The target is the helix-turn-helix type 11 domain-containing protein from Bacteroidales bacterium Barb6.

Here is its sequence: MKLLEKLERMHRIHKLIKLEATGTPEEFAERLNLKRRQVYNILNELRDIGADIQYNTVSRTYYYKNDFDMEIRIGKYSR

And here is our starting antibody Fv, its heavy chain (HC) and light chain (LC) each numbered sequentially: VH: QVQLKQSDAELVKPGASVKISCKASGYNFTKGELHWVKQKPEQGLDWIGYIQPQVGWKKYNEKFKDKVTLTADKSSSTASMHLNSLTSEDSAVYFCKRSYRDSIYWGQGTTLTVSS VL: DILMTQSHKFMSTSVGDRVSITCKASQDISNHFAWYQQKPGRSPKVLIYSTSNRYTGVPDRFTGSGSGTDFTLTISNVQSEDLTDYFCQQTYSGPVTFGVGTKLELK

This is the structural model for those sequences.
């Protein structure tokens, strides 16, 4: 997988967690067109850079327990 | 405080369509999912589906996918459920519901009566 | 779909008694489980979430227990306002599903 593709995927996952709109782990992987393993790996990479990612069984979503945010800009303008 | 205020009760004829609305206040409408639930008397609760207002993701319970269309209007913080081709089987109380973390909020319910 | 079964549609009790309402899931749902109370003409009210956590403002007499497939709501020292409907919910997998409910009534 290309580095840019991975960073774009990570940013998309971040934005959905921030929105508290991922659904269950199965639903999240399905909507992203990824395998569950791929999603878990990206969640762990986000944790490695400071995200406190928890899953809530009531609202059926991953969310940030801390005030985590990130910006990724690629190329000639922000994407 | 979080509030979900639903539209008033509806009395409609078979074959018609209806829109039930759910206006949210006291939280960021674009965060989280807004769910819809049907309750017929003495038949319990049926989950209809949800909409995510920011990205537009929807999921329907298969038994409702041809009956129901979910929409959300971010500018008015209002979610709506459109029911088509109404029959007496659609007579029920319909609730919107939002869960945020461990917090659960239900609308007051909208009674739909389909009668000739 | 995950079927949530409440084996008793009705249960009789007396004020001051201890009663247990059961719910069985058709598959392991871990702790993705909640209990609701509903009074006639009102919206459902969550009592217990994540199997055993009491929701804010719910009296200590309501206790949730169980895991996996077998879940129990126990009401100690039943009060007259507790004589109403109770139903279970799973959020483990879509579609979200509910038990048909158990009506707690005066013996």
């Amino acid at each position: 997988m290309k580095l840019l593709e991975k960073l774009e995927r990570m940013h998309r996952i971040h934005k959905l967690i921030k929105l508290e709109a991922t659904g269950t782990p199965e639903e999240f992987a399905e909507r992203l067109n990824l395998k569950r393993r791929q999603v878990y790996n990206i969640l762990n990479e986000l944790r490695d850079i400071g995200a406190d990612i928890q899953y809530n069984t009531v609202s059926r979503t991953y969310y940030y327990k801390n005030d985590f945010d990130m910006e990724i800009r690629i190329g000639k303008y922000s994407r | 405080q979080v509030q979900l205020k639903q539209s008033d009760a509806e009395l409609v004829k078979p074959g018609a369509s209806v829109k039930i609305s759910c206006k949210a206040s006291g939280y960021n409408f674009t965060k989280g999912e807004l769910h819809w639930v049907k309750q017929k008397p003495e038949q319990g609760l049926d989950w209809i589906g949800y909409i995510q207002p920011q990205v537009g993701w929807k999921k329907y319970n298969e038994k409702f996918k041809d009956k129901v269309t979910l929409t959300a209007d971010k500018s008015s913080s209002t979610a709506s459920m459109h029911l088509n081709s109404l029959t007496s089987e659609d007579s029920a109380v319909y609730f919107c519901k939002r869960s945020y973390r461990d917090s659960i909020y239900w609308g007051q319910g909208t009674t739909l009566t389909v009668s000739s | 779909d995950i079927l949530m079964t409440q084996s008793h549609k009705f249960m009789s009790t007396s004020v001051g008694d201890r009663v247990s309402i059961t719910c069985k899931a058709s598959q392991d749902i871990s702790n993705h489980f909640a209990w609701y109370q509903q009074k006639p003409g009102r919206s459902p009210k969550v009592l217990i979430y994540s199997t055993s956590n009491r929701y804010t403002g719910v009296p200590d007499r309501f206790t949730g227990s169980g895991s996996g497939t077998d879940f129990t709501l126990t009401i100690s020292n039943v009060q007259s306002e507790d004589l109403t409907d109770y139903f279970c919910q799973q959020t483990y997998s879509g579609p979200v599903t509910f038990g048909v409910g158990t009506k707690l009534e005066l013996k």

Every structure and outcome we discuss comes from a computer prediction, and none is measured.

## Round 1: HC 102 and LC 32

We begin with two swaps, HC D to T at position 102 and LC H to N at position 32. The aspartate hydrogen-bonds to target N56, and the histidine rests against target T57.

The predicted verdict on the pair is reduced binding, so the start remains the running best. LC N32 still meets target T57, but HC T102 only grazes target N56. That lost hydrogen bond is a plausible cause, though we can't separate the swaps.

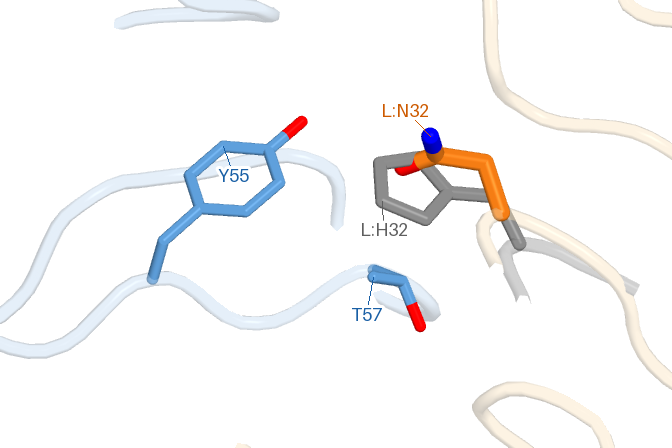
LC H to N at position 32, with the old side chain gray, the new one orange, and target Y55 and T57 blue. Throughout, dashed lines are the polar contacts of just the one model drawn; the text goes by what most predictions agree on, which may be fewer bonds.

## Round 2: HC 99

Next comes HC S to N at position 99, where the serine lies against target V58 and S59.

According to the structural model, this leaves binding essentially unaffected, and we keep the serine. The asparagine hydrogen-bonds to the backbone of target V58, while HC R101 loses a backbone hydrogen bond to target N56. Gain and loss may simply cancel.

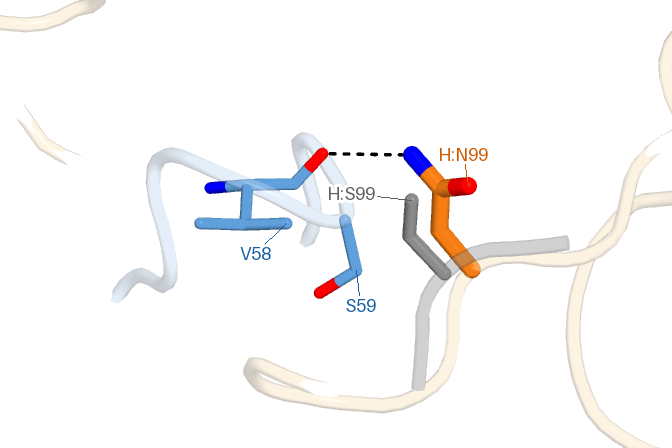
HC S to N at position 99, beside target V58 and S59.

## Round 3: HC 50

Now take HC Y to W at position 50. The tyrosine hydrogen-bonds to target R31.

The change is predicted to be about neutral for binding, and the tyrosine stays. Tryptophan, which has no hydroxyl, only brushes target E27 and R60, and the salt bridge from HC K59 to target E27 disappears. The contacts don't explain why those losses cost so little.

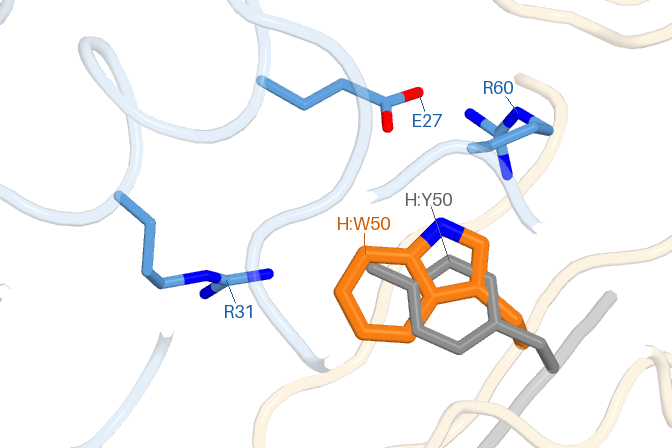
HC Y to W at position 50, with target E27, R31 and R60.

## Round 4: HC 55

Here the swap is HC V to L at position 55. The valine only just reaches target L19.

The thing to know about this swap is that it strengthens the predicted interaction, so it enters the running best. Leucine is a carbon longer and settles against target L19, on a helix. Better hydrophobic contact probably explains the gain, even though HC R101 loses its backbone hydrogen bond to target N56.

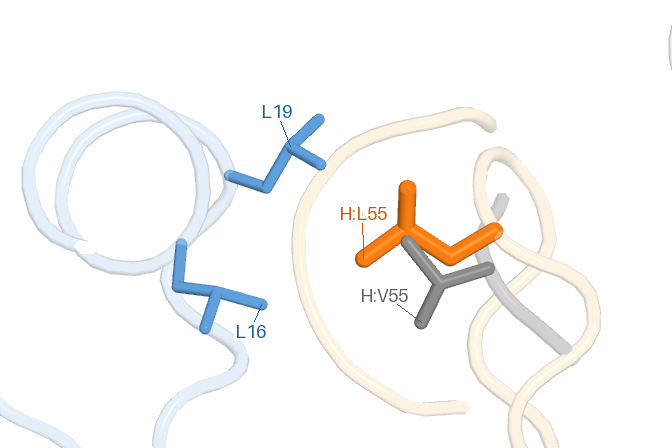
HC V to L at position 55, near target L16 and L19.

## Round 5: HC 30 and HC 102

This round combines HC T to Y at position 30 with HC D to L at position 102. The threonine skims target L19, and the aspartate has its hydrogen bond to target N56.

The computed verdict is reduced binding, and we keep neither. HC Y30 makes no more of target L19 than threonine does. HC L102 leans on target Y63, but its side chain cannot hydrogen-bond. Losing the bond to target N56 is again a suspect, again with a second swap clouding the case.

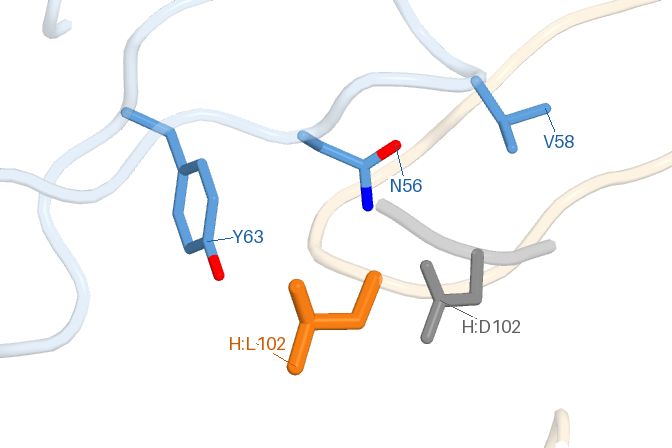
HC D to L at position 102, with target N56, V58 and Y63.

## Round 6: LC 52 and LC 95

Let's turn to LC S to T at position 52 and LC P to V at position 95. Neither original residue has a steady contact with the target.

According to the model, the pair increases binding, and both join the running best. LC T52 still has no steady partner, LC V95 just grazes target R60, and LC H32 picks up target Y55. Removing the proline might let its loop settle differently, but the direct contacts explain little, and neither swap can claim the credit.

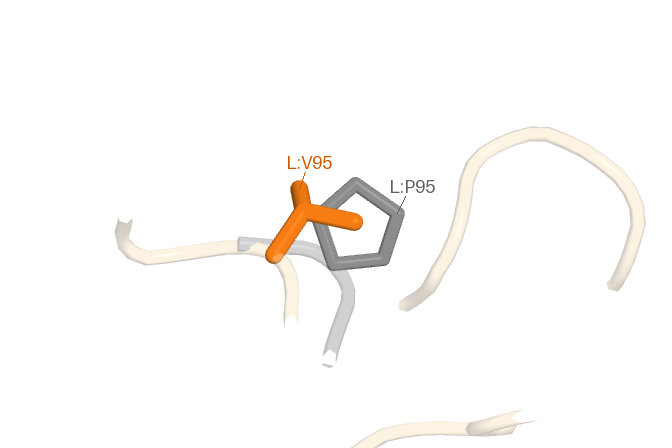
LC P to V at position 95, with no target residue close enough to draw.

## Round 7: HC 32 and HC 99

Consider HC G to P at position 32 with HC S to Y at position 99. The glycine hydrogen-bonds to target L19, backbone to backbone, and the serine sits by target V58 and S59.

The double change hurts predicted binding and is dropped. HC Y99 contacts those same neighbours, but HC P32 loses hold of the target. Proline lacks a backbone NH and restricts the loop's shape, so it may be responsible, though tyrosine's bulk could also matter.

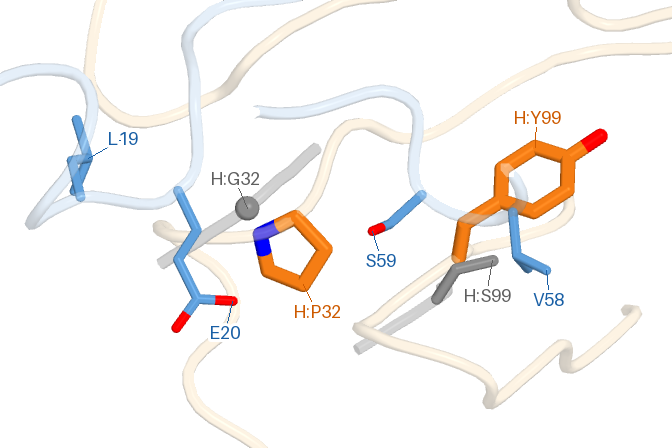
HC S to Y at position 99 and G to P at position 32, with target L19, E20, V58 and S59.

## Round 8: HC 102 and LC 94

Now we have HC D to N at position 102 and LC G to S at position 94. The aspartate bonds to target N56, and the glycine makes a backbone hydrogen bond to target R60.

The thing to know here is that the modelled interaction hardly moves, so the running best stands. Both hydrogen bonds survive, and LC S94 adds contact with target E27. Set beside the threonine and leucine results, this suggests that hydrogen bonding matters more than charge at HC 102.

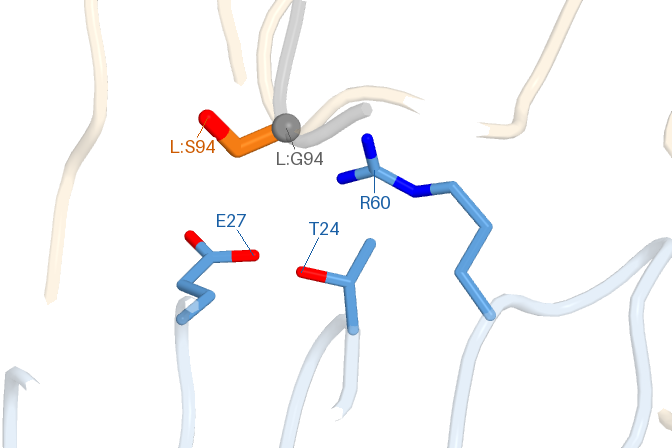
LC G to S at position 94, with target T24, E27 and R60.

## Round 9: LC 94

What about LC G to L at position 94, alone? This is the same glycine whose backbone bonds to target R60.

The model's verdict is reduced binding, so glycine stays. Leucine keeps the bond and touches target E27, as serine does, while LC H32 loses target Y55. Perhaps a bulky, greasy side chain sits poorly beside a glutamate, where a small polar one is tolerated.

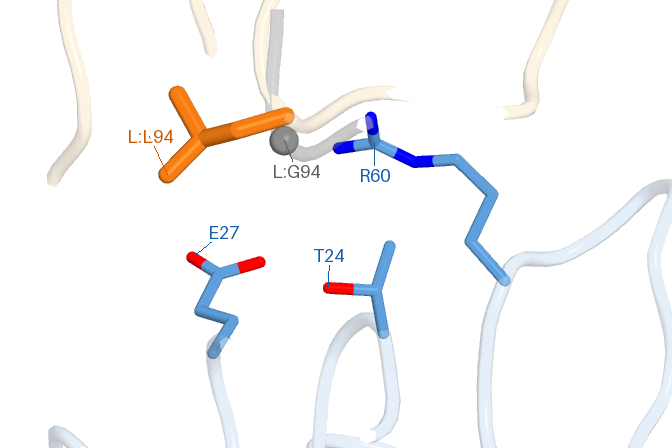
LC G to L at position 94, with target T24, E27 and R60.

## Round 10: HC 101 and LC 94

Our next pair is HC R to H at position 101 and LC G to P at position 94. The arginine forms a salt bridge with target E20 and lies against target Y63, while the glycine bonds to target R60.

According to the structural model, the pair decreases binding, and we leave it behind. HC H101 hydrogen-bonds to target E20, N56 and Y64, but the salt bridge is gone. LC P94 loses the bond to target R60, and HC D102 lets go of target N56. Any of these losses could outweigh the new bonds.

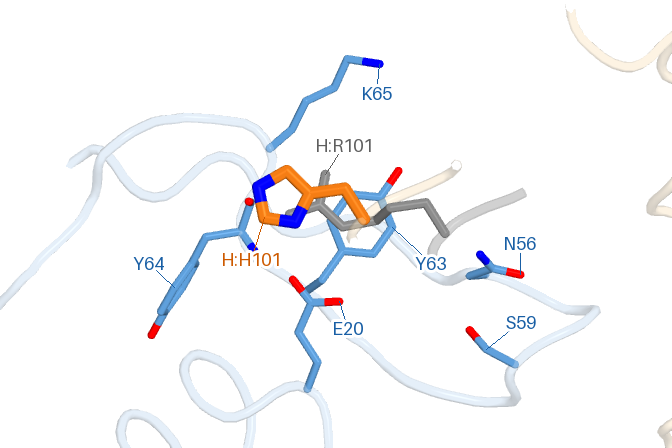
HC R to H at position 101, among target residues including E20, N56, Y63 and Y64.

## Round 11: HC 32 and LC 49

Here are HC G to S at position 32 and LC Y to E at position 49. The glycine bonds to the backbone of target L19, and the tyrosine, a framework residue, rests on target V58.

This change is computed to be roughly neutral, and isn't carried forward. Serine, unlike proline, preserves the backbone bond, and LC E49 hydrogen-bonds to target T57. Meanwhile, HC R101 moves its salt bridge from target E20 to target D67. It looks like an even trade.

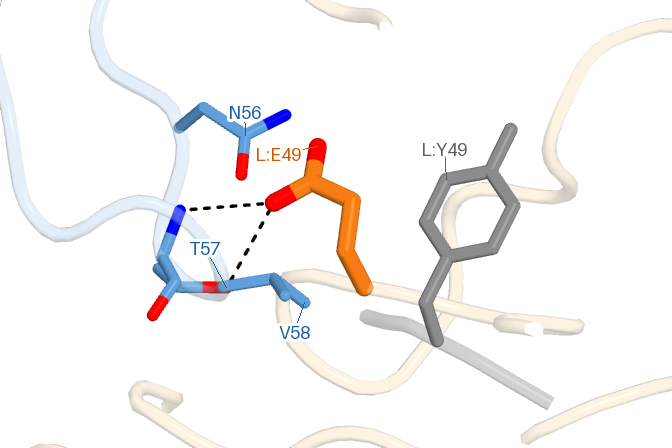
LC Y to E at position 49, beside target N56, T57 and V58.

## Round 12: HC 101

Now try HC R to N at position 101, by itself. Recall that the arginine pairs with target E20 and contacts target Y63.

The thing to know is that this weakens the predicted interaction, so we keep arginine. Asparagine manages only a backbone hydrogen bond to target E20. Its neighbours also rearrange, with HC Y100 losing target E20 and HC D102 losing target N56. Although new salt bridges form elsewhere, arginine's reach and charge seem to help seat this loop.

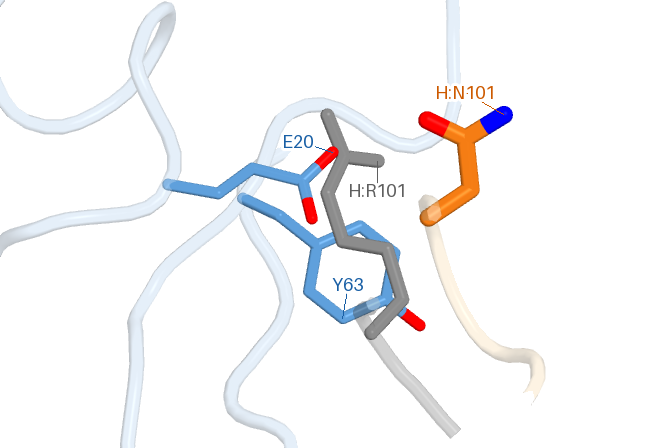
HC R to N at position 101, with target E20 and Y63 and the old binder laid onto the new pose.

## Round 13: LC 50

We move to LC S to Q at position 50. The serine hydrogen-bonds to target T57.

The predicted verdict is essentially unchanged binding, and serine stays. The longer glutamine makes only glancing contact with target T57, which suggests this particular hydrogen bond contributes little.

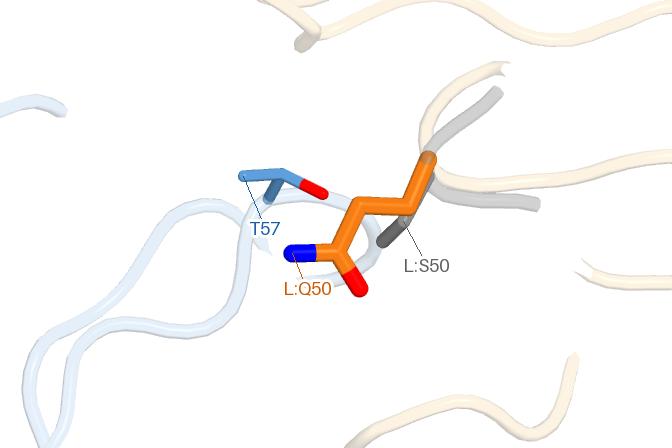
LC S to Q at position 50, beside target T57.

## Round 14: HC 57 and HC 99

Take HC W to F at position 57 with HC S to A at position 99. The tryptophan lies against target L16 and R31, and the serine against target V58 and S59.

According to the model, the pair increases binding, and both go into the running best. The smaller side chains keep the same partners. HC G32 gains a backbone bond to target E20, and HC E33 gains a salt bridge to target R31, though it also nears the like-charged target E27. Trimming bulk may allow a closer fit, but we can't say which swap matters.

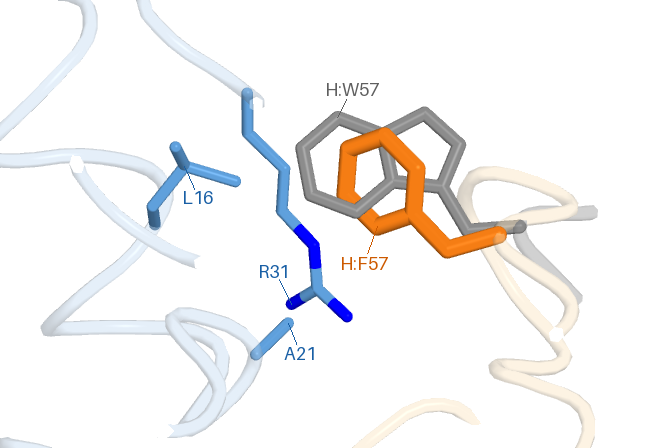
HC W to F at position 57, with target L16, A21 and R31.

## Round 15: LC 49 and LC 96

Here we have LC Y to L at position 49 and LC V to P at position 96. The tyrosine contacts target V58, and the valine lightly brushes target R60.

The combined change hurts modelled binding, and we keep neither. LC L49 still meets target V58, and LC P96 sits against target R60. Across the interface, though, HC K31 loses target L19 and HC G32 loses its bond to target E20, so the binder may have shifted.

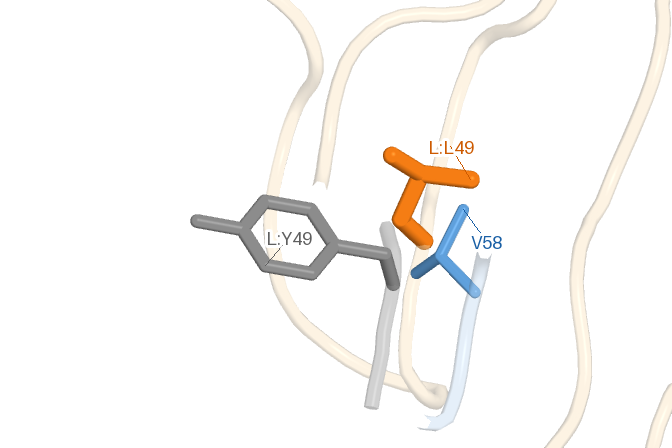
LC Y to L at position 49, beside target V58.

## What this target wants

The overall best is the design from round 14, predicted to bind far better than the start. It carries HC L55, F57 and A99, with LC T52 and V95.

Here is its sequence: VH: QVQLKQSDAELVKPGASVKISCKASGYNFTKGELHWVKQKPEQGLDWIGYIQPQLGFKKYNEKFKDKVTLTADKSSSTASMHLNSLTSEDSAVYFCKRAYRDSIYWGQGTTLTVSS VL: DILMTQSHKFMSTSVGDRVSITCKASQDISNHFAWYQQKPGRSPKVLIYSTTNRYTGVPDRFTGSGSGTDFTLTISNVQSEDLTDYFCQQTYSGVVTFGVGTKLELK

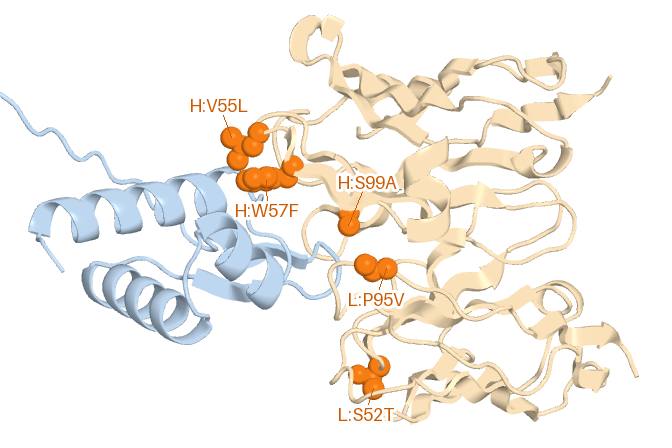
The final complex, with the target pale blue, the binder pale orange, and side chains that differ from the start as orange spheres.

So what do the predictions favor? Against target L16 and L19, they favor hydrophobic side chains that fit: leucine at HC 55, our one isolated gain, and an aromatic ring at HC 57. Phenylalanine there does well together with a small alanine at HC 99, beside target V58 and S59. LC T52 and V95 are likewise supported only as a pair.

On the polar side, they favor arginine at HC 101, reaching target E20 and Y63, and apparently aspartate or asparagine at HC 102, bonding to target N56. At HC 32 and LC 94, they favor glycine and seem to tolerate serine, preserving the backbone bonds to target L19 and R60.

They argue against shortening HC R101 or putting leucine at LC 94. With less certainty, since those swaps come in pairs, they also argue against threonine or leucine at HC 102, tyrosine at HC 99, and proline at HC 32, LC 94 or LC 96.